# Tuning an antibody Fv against a bacterial helix-turn-helix protein

The surface covered by this antibody was a patch of short helices and connecting loops on a bacterial HTH cro/C1-type domain-containing protein. It was polar and rich in arginine, with glutamine, serine and aspartate in between.

Target sequence: MVKNIKFDDDLKARLEDPEFKADFDRESNKLEAAIVISQARESAGLTQRDLAAKAGVPQSTVARIERGDNTSFETLGKIATALGKRIKLSLV

Starting Fv: VH: EVQLVQSGAEVKKPGESLKISCKGSGYTFTDYSIGWVRQMPGKGLEWMGIIYIDESIIRYSPSFQGQVTISADKSISTAYLQWSSLKASDTAMYYCARSHDDSLALAFWGQGTLVTVSS VL: DIQMTQSPSSLSASVGDRVTITCRASQSITSDLNWYQQKPGKAPKLLIYAASKLESGVPSRFSGSGSGTDFTLTISSLQPEDFATYYCQQDISYPFTFGQGTKVEVK

Structure prediction before any mutation:
């Protein structure tokens, strides 16, 4: 049966569309940032309010980022510094 | 003490516009989000949308997208829910609520605004 | 949208009973699940957030458990003030949907 092969081929075809690929990459980047921030905050034993206070941002900004909403690099930098971390960028 | 005080009950006719308010006090208004929740008579709770006050970022439930407008005025610590043209099916209790310190859970609630839309 | 289904829709109980209410998500919400109590004519009140964290001022007879798709609110010994409607809500993905509610009534 070839049903499973059809799905993989369909995704590959969609990714050849530059607009679809750009949207796919943007959503993937947001989710990765959300996961990293959430894990680092919980590992540090901080509430979202604690982290927000340390970073100098609204608590709702931390909550929103951890749900995968978009944010600025400047805001991520403030959060990383508050966690005692540095942002490492890799383009893949 | 965190308080959310909503505007008073409204009786309207179909086709009329309406803007109801939710004033926050006892906290830094721009630090938290405000969510809006509908409860039709005898029914459960329905999430309508959220505003992240400082950035003015708004997210709607698909069921309410294009049906209402959520906004805020930071200078008077007030959030708004607005209809351009009310329908009879908009008859409901409307709550605003502020997010929790550690999540988007709705920790502090306004008293509700009853909106009645009838011919 | 993530659908939240509560069971049962209503139940009858006596003071002192152990009450269990369940909430099922249509897909994993990790532990991003809140519980609310609402009495007639009143605004809802947050009881539990993040599946198991008790809100300030909520009596310890209330507890929440679960992760993924299956969640439970437990009242260890029902008190007269606990007769109310209870709602679960997920807050992992927009829209932050509520369950349909569970009414706890006097037997």
């Amino acid at each position: 049966m070839v049903k499973n092969i059809k799905f993989d081929d369909d995704l590959k075809a969609r990714l050849e569309d530059p607009e679809f690929k750009a949207d796919f990459d943007r959503e993937s980047n947001k989710l990765e940032a959300a996961i990293v921030i959430s894990q680092a905050r919980e590992s540090a034993g901080l509430t979202q309010r604690d982290l927000a206070a340390k970073a100098g941002v609204p608590q709702s900004t931390v909550a929103r980022i951890e749900r995968g909403d978009n944010t600025s690099f400047e805001t991520l930098g403030k959060i990383a510094t508050a966690l005692g971390k540095r942002i490492k960028l890799s383009l893949v | 003490e965190v308080q959310l005080v909503q505007s008073g009950a409204e009786v309207k006719k179909p086709g009329e516009s309406l803007k109801i308010s939710c004033k926050g006090s006892g906290y830094t208004f721009t630090d938290y989000s405000i969510g809006w929740v509908r409860q039709m008579p005898g029914k459960g709770l329905e999430w309508m949308g959220i505003i992240y006050i400082d950035e003015s970022i708004i997210r709607y439930s698909p069921s309410f997208q294009g049906q209402v407008t959520i906004s805020a005025d930071k200078s008077i610590s007030t959030a708004y829910l607005q209809w351009s043209s009310l329908k009879a099916s908009d008859t409901a209790m409307y709550y605003c609520a502020r997010s929790h310190d550690d999540s988007l859970a709705l920790a502090f609630w306004g008293q509700g605004t009853l909106v009645t839309v009838s011919s | 949208d993530i659908q939240m289904t509560q069971s049962p829709s209503s139940l009858s109980a006596s003071v002192g009973d152990r009450v269990t209410i369940t909430c099922r998500a249509s897909q994993s919400i990790t532990s991003d699940l809140n519980w609310y109590q609402q009495k007639p004519g009143k605004a809802p009140k947050l009881l539990i957030y993040a599946a198991s964290k008790l809100e300030s001022g909520v009596p310890s007879r209330f507890s929440g458990s679960g992760s993924g798709t299956d969640f439970t609110l437990t009242i260890s010994s029902l008190q007269p003030e606990d007769f109310a409607t209870y709602y679960c809500q997920q807050d992992i993905s927009y829209p932050f949907t509520f369950g349909q509610g569970t009414k706890v009534e006097v037997k």

Numbering is sequential along each chain, not an antibody scheme. All structures were computed, and the effect of each change was judged from the predicted interface, never measured. A script chose the substitutions, and each mutant was compared with the parent, the best design up to that point.

## Mutant 1

Heavy serine 33 went to histidine, heavy tyrosine 52 to arginine and light aspartate 32 to lysine. Ser33 had grazed target Ser60, Tyr52 had rested against target Ser60 and Arg64, and Asp32 had formed a salt bridge with target Arg67.

The mutant ranked worse and could not be placed reliably. Adding positive charge opposite arginines plausibly caused repulsion, though no substitution was isolated.

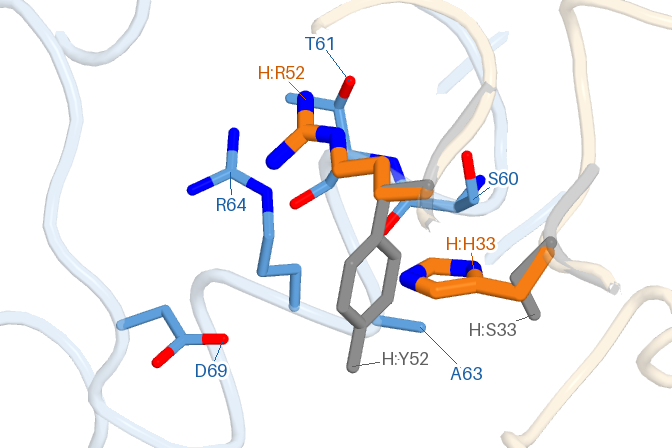
Heavy tyrosine 52 to arginine and serine 33 to histidine, overlaid on the parent's pose near target Ser60 and Arg64, with old side chains gray, new ones orange and target residues blue. Throughout, dashed lines are the polar contacts of just the one model drawn; some don't hold up in repeat predictions, and the text doesn't count them.

## Mutant 2

Heavy glutamate 55, the CDR-H2 salt-bridge partner of target Arg64, was changed to aspartate.

Predicted binding was weaker, and the binding mode was uncertain. Aspartate keeps the charge but is one methylene shorter, so reach may have mattered in this parent.

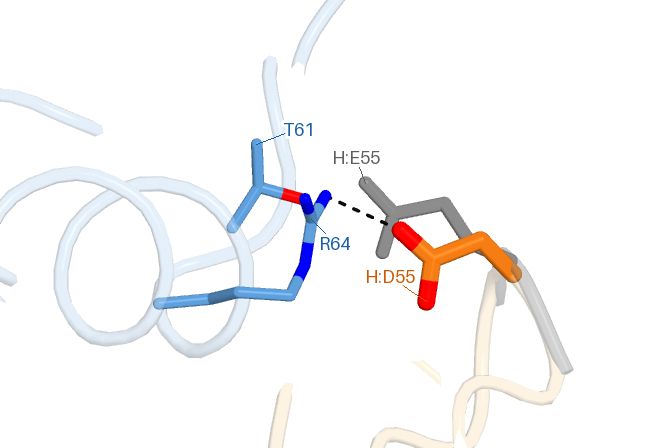
Heavy glutamate 55 to aspartate, beside target Thr61 and Arg64.

## Mutant 3

This mutant paired heavy tyrosine 32 to phenylalanine with heavy arginine 59 to glutamine. The tyrosine had lain against target Gln59, and the arginine had bridged to target Asp69.

It came out behind in the prediction, with no dependable model of the complex. A hydroxyl and a charge disappeared together, and their effects could not be separated.

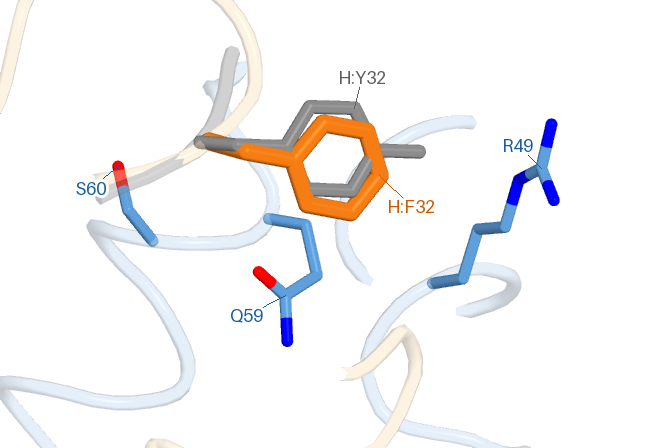
Heavy tyrosine 32 to phenylalanine, with target Arg49, Gln59 and Ser60.

## Mutant 4

The heavy chain took tyrosine 52 to glutamine, glutamate 55 to tyrosine and serine 99 to glutamine. Tyr52 had covered target Ser60 and Arg64, Glu55 had paired with that arginine, and Ser99 had brushed target Gln59.

The combination was predicted to be harmful, and its placement was unresolved. Replacing both the ring and the acid beside target Arg64 was a possible cause.

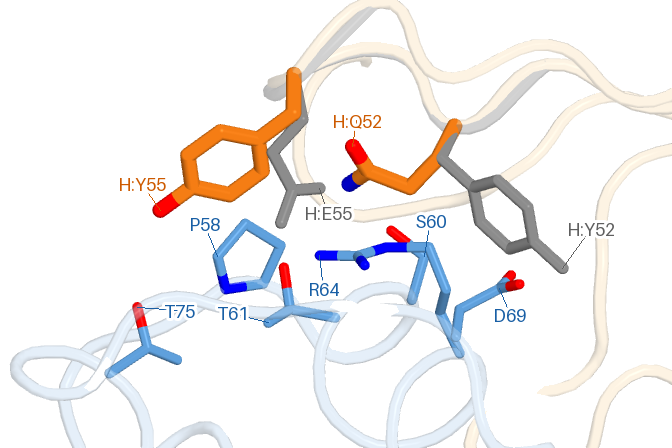
Heavy tyrosine 52 to glutamine and glutamate 55 to tyrosine, overlaid on the parent's pose near target Ser60 and Arg64.

## Mutant 5

Here heavy tyrosine 52 became phenylalanine, heavy isoleucine 57 asparagine and light lysine 53 asparagine. Both heavy residues had leaned on target Arg64, with Tyr52 also meeting target Ser60, while Lys53 had no consistent partner.

Predicted affinity was lower. The model gave no trustworthy contacts to show which substitution was responsible.

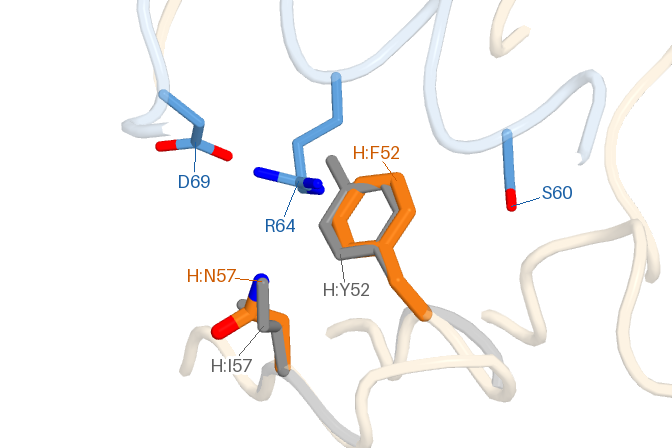
Heavy tyrosine 52 to phenylalanine and isoleucine 57 to asparagine, overlaid on the parent's pose near target Ser60 and Arg64.

## Mutant 6

Heavy isoleucine 57 to asparagine was combined with light isoleucine 92 to tyrosine. The heavy isoleucine had sat against target Arg64, and the light one had skimmed target Arg67.

This mutant ranked worse and had no well-defined pose. Asn57, shared with mutant 5, might have suited the aliphatic stem of target Arg64 poorly, but it was never tested alone.

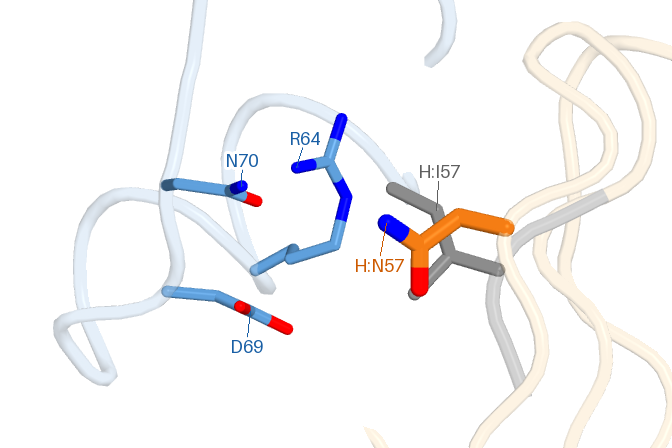
Heavy isoleucine 57 to asparagine, near target Arg64 and Asp69.

## Mutant 7

Light isoleucine 92, in CDR-L3 and only in glancing contact with target Arg67, was changed to arginine.

The substitution was predicted to be helpful, and this mutant became the parent. Arg92 lay along target Arg67 and hydrogen-bonded to the backbone of target Glu66 and Arg67. Arginine's long side chain can deliver hydrogen bonds to exposed carbonyls, which apparently outweighed having like charges close together.

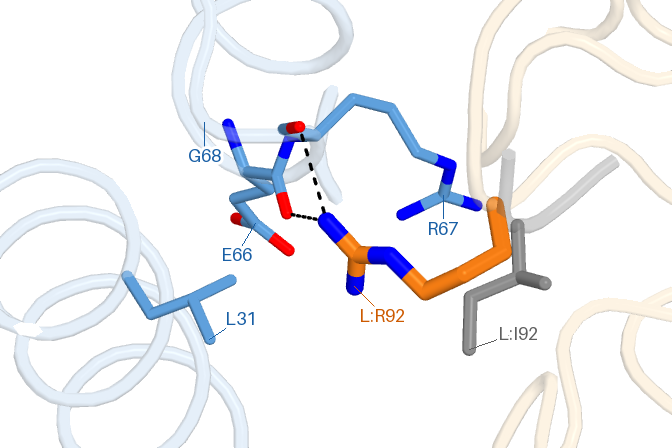
Light isoleucine 92 to arginine, with target Glu66, Arg67 and Gly68.

## Mutant 8

Light tyrosine 94 was changed to phenylalanine. The tyrosine had rested against target Asp69 and hydrogen-bonded to it.

Predicted binding was weaker than the parent's. Phe94 hardly reached target Asp69. Since only the hydroxyl had been removed, that group probably held the ring against this polar edge.

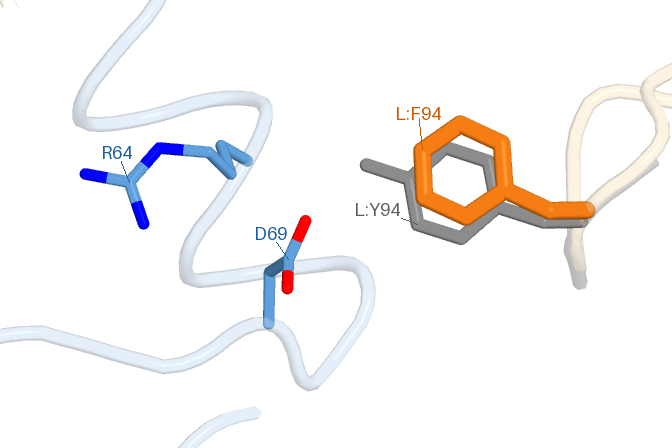
Light tyrosine 94 to phenylalanine, near target Arg64 and Asp69.

## Mutant 9

Heavy serine 33 went to lysine and heavy glutamate 55 to glutamine. Ser33 had been at the fringe of target Ser60, and Glu55 had formed a salt bridge with target Arg64.

The pair came out far behind in the prediction, without a credible docking position. Both substitutions made the binder more positive near target Arg64, and lysine may also have crowded the space serine had occupied.

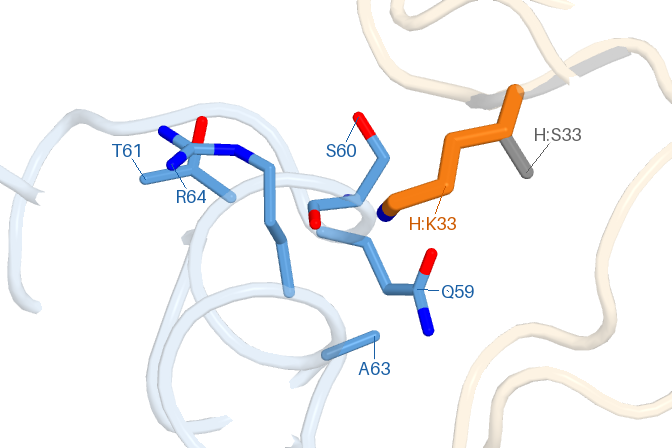
Heavy serine 33 to lysine, overlaid on the parent's pose near target Ser60 and Arg64.

## Mutant 10

Heavy leucine 104 to glutamate came with light aspartate 32 to serine. The CDR-H3 leucine had lain against target Ala63 and Arg67, and the aspartate had both touched and salt-bridged that arginine.

Predicted affinity was higher, and both substitutions were carried forward. Glu104 kept the leucine's contacts and took over the bridge to target Arg67, while Ser32 fell out of regular contact. Glutamate likely suited this spot because it offered a hydrocarbon stem and a charge together.

Heavy Tyr52 gained a hydrogen bond to target Arg67, as did heavy Ser99 and the Ser103 backbone to target Gln59. Heavy Asp101 lost its backbone bond to that glutamine, and heavy Ile57 and light Arg92 eased away from the side chains of target Arg64 and Arg67, respectively.

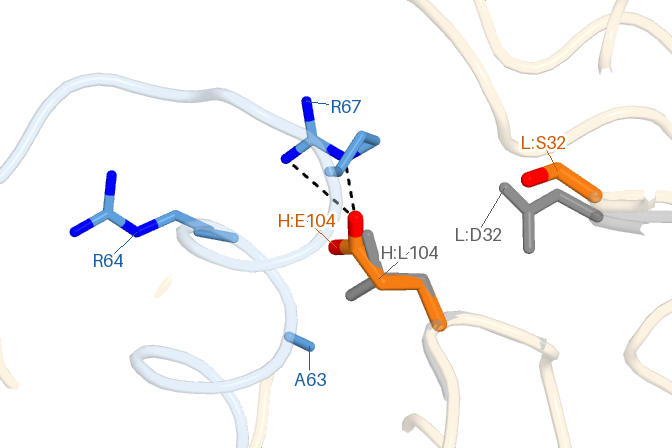
Heavy leucine 104 to glutamate and light aspartate 32 to serine, around target Ala63 and Arg67.

## Mutant 11

Heavy isoleucine 57, by now only brushing target Arg64, was shortened to valine.

It ranked worse, although Val57 made similarly faint contact. Heavy Arg59 bridged to target Asp69 but approached the like charge of target Arg64. At target Gln59, a hydrogen bond from heavy Ser99 gave way to one from the heavy Asp101 backbone. These mixed shifts did not clearly explain the result.

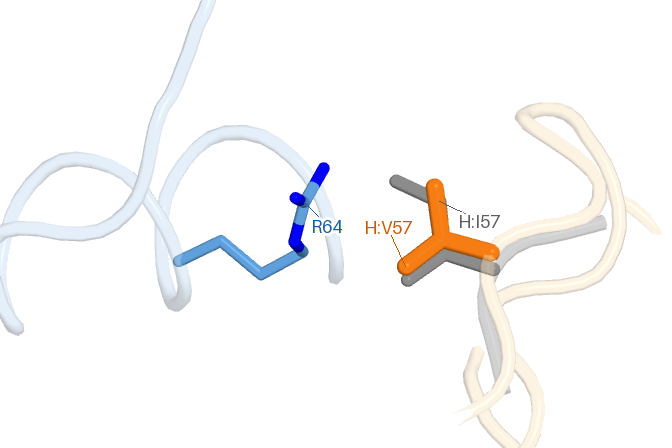
Heavy isoleucine 57 to valine, beside target Arg64.

## Mutant 12

Heavy glutamate 55 to aspartate and heavy isoleucine 57 to valine were made together. Glu55 had bridged to target Arg64, which Ile57 had only grazed.

The pair came out ahead in the prediction and became the parent. Asp55 kept the bridge, and Val57 remained marginal. Light Lys53 gained a salt bridge with target Glu42, while heavy Ser99 lost its hydrogen bond to target Gln59.

Each substitution had ranked worse alone, though Asp55 had been tried in an earlier parent. Aspartate evidently could reach the arginine here, so the preferred length seemed to depend on the surrounding residues.

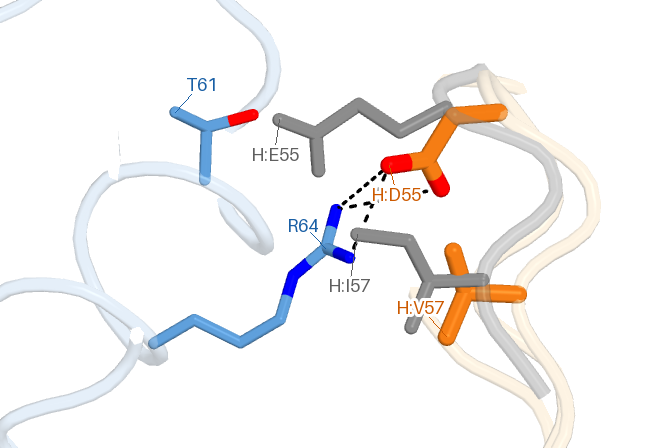
Heavy glutamate 55 to aspartate and isoleucine 57 to valine, near target Thr61 and Arg64.

## Mutant 13

Heavy tyrosine 32 became tryptophan, heavy serine 99 glycine and light aspartate 91 threonine. Tyr32 had rested on target Gln59, whereas Ser99 and Asp91 had made only slight contact with target Gln59 and Arg67, respectively.

Predicted binding was stronger, and all three were kept. Trp32 spanned target Arg49 and Gln59 and hydrogen-bonded to the glutamine. Gly99 had no lasting contact, and Thr91 stayed peripheral. The broad indole with its NH donor was a plausible contributor, but it was not isolated. The gain came despite the loss of hydrogen bonds from the heavy Ser103 backbone to target Gln59 and from light Tyr94 to target Asp69.

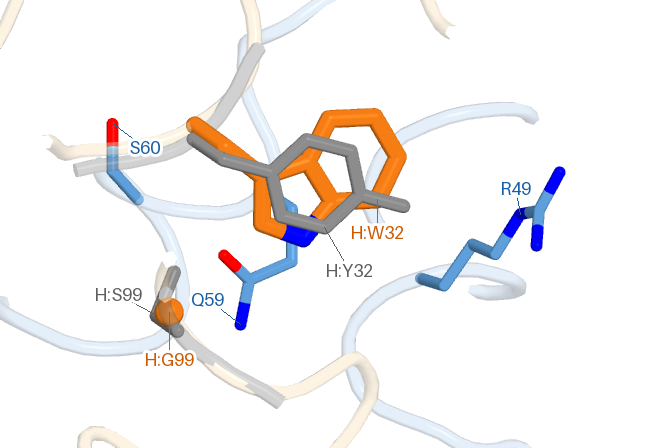
Heavy tyrosine 32 to tryptophan and serine 99 to glycine, with target Arg49 and Gln59.

## Mutant 14

The substitutions were heavy aspartate 102 to tyrosine, heavy glutamate 104 to tryptophan and light tyrosine 94 to glutamine. Asp102 had bridged to target Arg41, touched target Thr47 and bonded to the target Gln48 backbone. Glu104 had contacted target Ala63 and bridged to target Arg67, which Tyr94 now lay against and hydrogen-bonded.

Predicted affinity was far lower, and no reliable complex emerged. Trading CDR-H3 acids for bulky rings probably sacrificed both charge pairing and fit, and losing Tyr94 may have added to the cost.

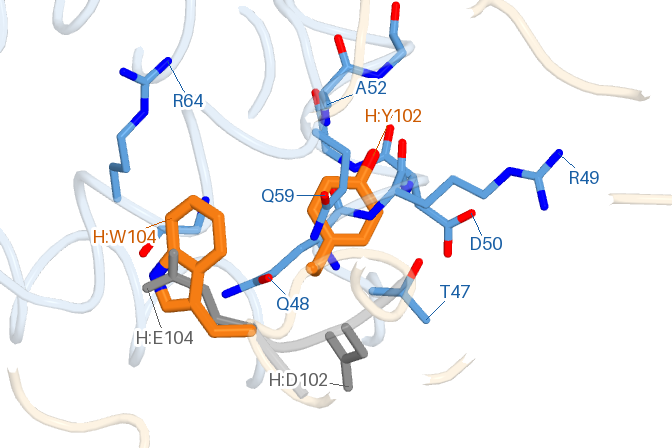
Heavy aspartate 102 to tyrosine and glutamate 104 to tryptophan, overlaid on the parent's pose near target Thr47, Gln48 and Ala63.

## Mutant 15

Heavy tyrosine 52 went to glycine and light phenylalanine 96 to arginine. Tyr52 had covered target Ser60 and Arg64 and hydrogen-bonded to target Arg67, against which Phe96 had rested.

The mutant ranked far worse, with its orientation left in doubt. Glycine presumably left a gap, while the new arginine put positive charge beside target Arg67. Either could have been responsible.

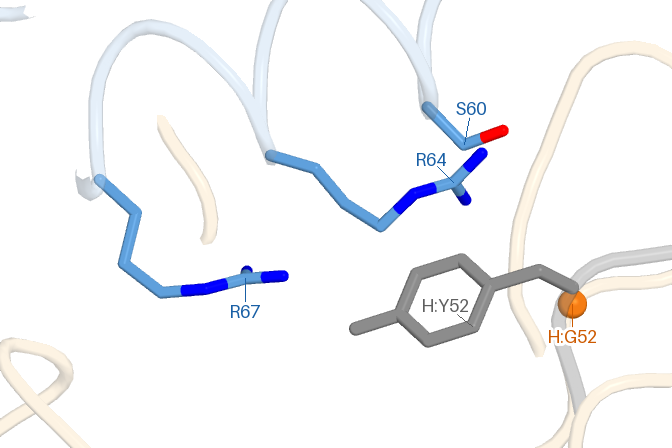
Heavy tyrosine 52 to glycine, with target Ser60, Arg64 and Arg67.

## Mutant 16

Heavy aspartate 31 in CDR-H1 was changed to tyrosine. It had touched target Pro58 and made backbone-to-backbone hydrogen bonds with target Gln59 and Ser60.

The change was predicted to be harmless but no improvement, so the parent stayed. Tyr31 kept those contacts and reached target Val57, and the heavy Ser103 backbone regained its bond to target Gln59. Position 31 seemed to work mainly through its backbone.

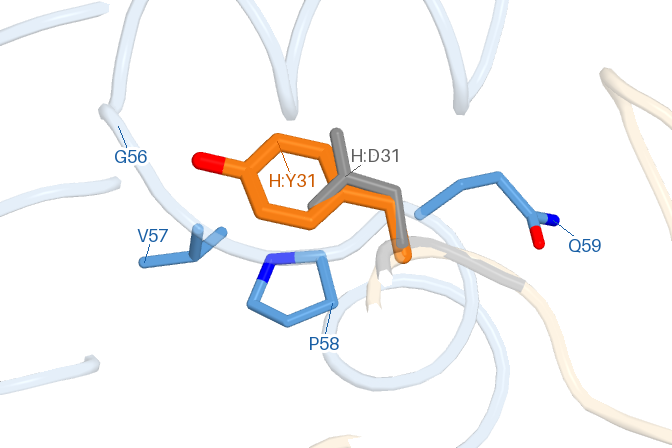
Heavy aspartate 31 to tyrosine, beside target Val57, Pro58 and Gln59.

## Mutant 17

Heavy tyrosine 52 to phenylalanine was tried alone. The tyrosine had lain over target Ser60 and Arg64, with a hydrogen bond to target Arg67.

Predicted binding was about the same, and the parent was retained. Phe52 lost the hydrogen bond but kept the other contacts, suggesting that the ring mattered more than its hydroxyl.

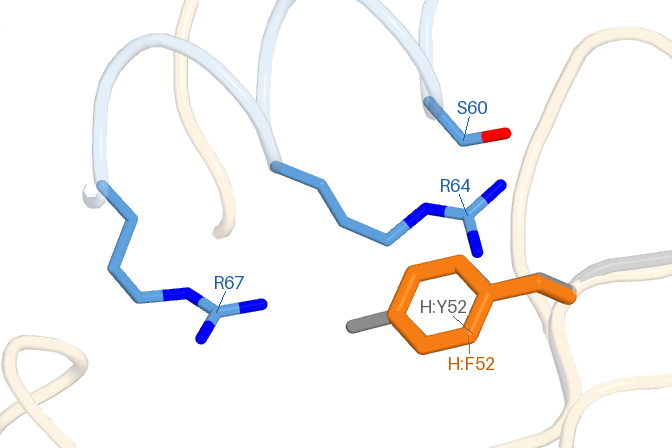
Heavy tyrosine 52 to phenylalanine, with target Ser60, Arg64 and Arg67.

## Mutant 18

Heavy arginine 59, which in this parent only skimmed target Asp69, was changed to valine.

It ranked level with the parent and was not adopted. Val59 made no persistent contact. The starting design's salt bridge had already faded, so there was probably little to lose.

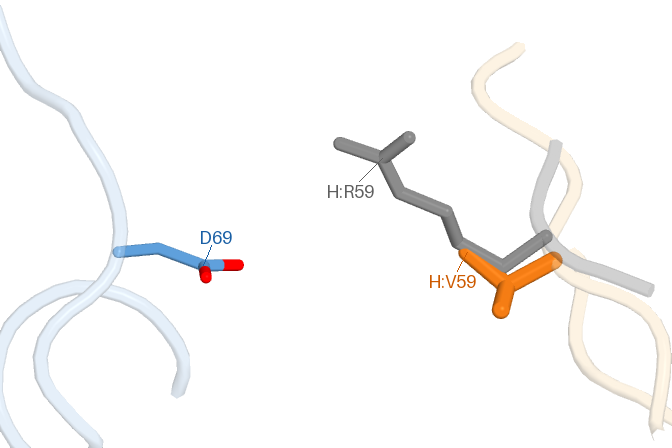
Heavy arginine 59 to valine, near target Asp69.

## What this target wanted from a binder

Mutant 13 was the best design overall, ranking far better than the start with a confidently predicted interface. It carried heavy Trp32, Asp55, Val57, Gly99 and Glu104, and light Ser32, Thr91 and Arg92.

Final Fv: VH: EVQLVQSGAEVKKPGESLKISCKGSGYTFTDWSIGWVRQMPGKGLEWMGIIYIDDSVIRYSPSFQGQVTISADKSISTAYLQWSSLKASDTAMYYCARGHDDSEALAFWGQGTLVTVSS VL: DIQMTQSPSSLSASVGDRVTITCRASQSITSSLNWYQQKPGKAPKLLIYAASKLESGVPSRFSGSGSGTDFTLTISSLQPEDFATYYCQQTRSYPFTFGQGTKVEVK

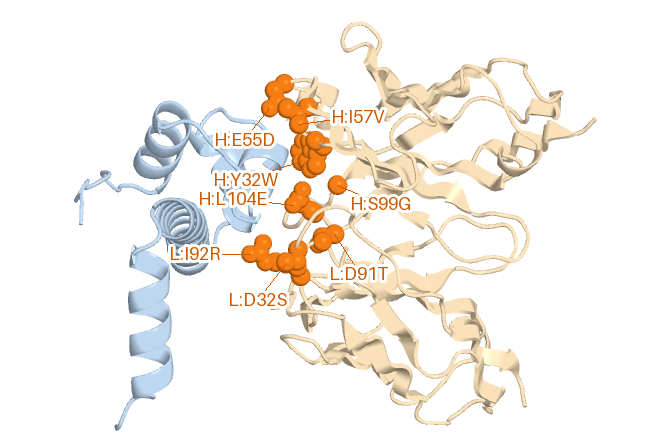
The final complex, with the target pale blue, the binder pale orange and side chains that differ from the start as orange spheres.

The predictions favored acids facing the target's arginines. Heavy Asp102 paired with target Arg41, heavy Asp101 with target Arg49, heavy Asp55 with target Arg64 and heavy Glu104 with target Arg67. Asp101 was never varied, so its role rested on modelled contacts alone.

They also favored rings alongside those charges: tryptophan at heavy 32 over target Arg49 and Gln59, tyrosine or phenylalanine at heavy 52 over target Ser60 and Arg64, and light Tyr94 and Phe96 against target Arg67. The hydroxyl appeared useful at light 94 when tested, but dispensable at heavy 52.

Backbone hydrogen bonds from heavy 31, 100, 101 and 103 held the target's Gln48–Arg49 and Gln59–Ser60 segments. Positive side chains fitted where they had a specific partner, as light Arg92 did with the target Arg67 backbone and light Lys53 with target Glu42. Heavy 31 and 59 tolerated very different side chains in the best design.

The predictions argued against bulk at heavy 33, losing the ring at heavy 52, removing the acids at heavy 55, 102 and 104, and unpaired positive charge facing target Arg64 or Arg67. Those warnings came from combined substitutions, so they were less certain for any single position.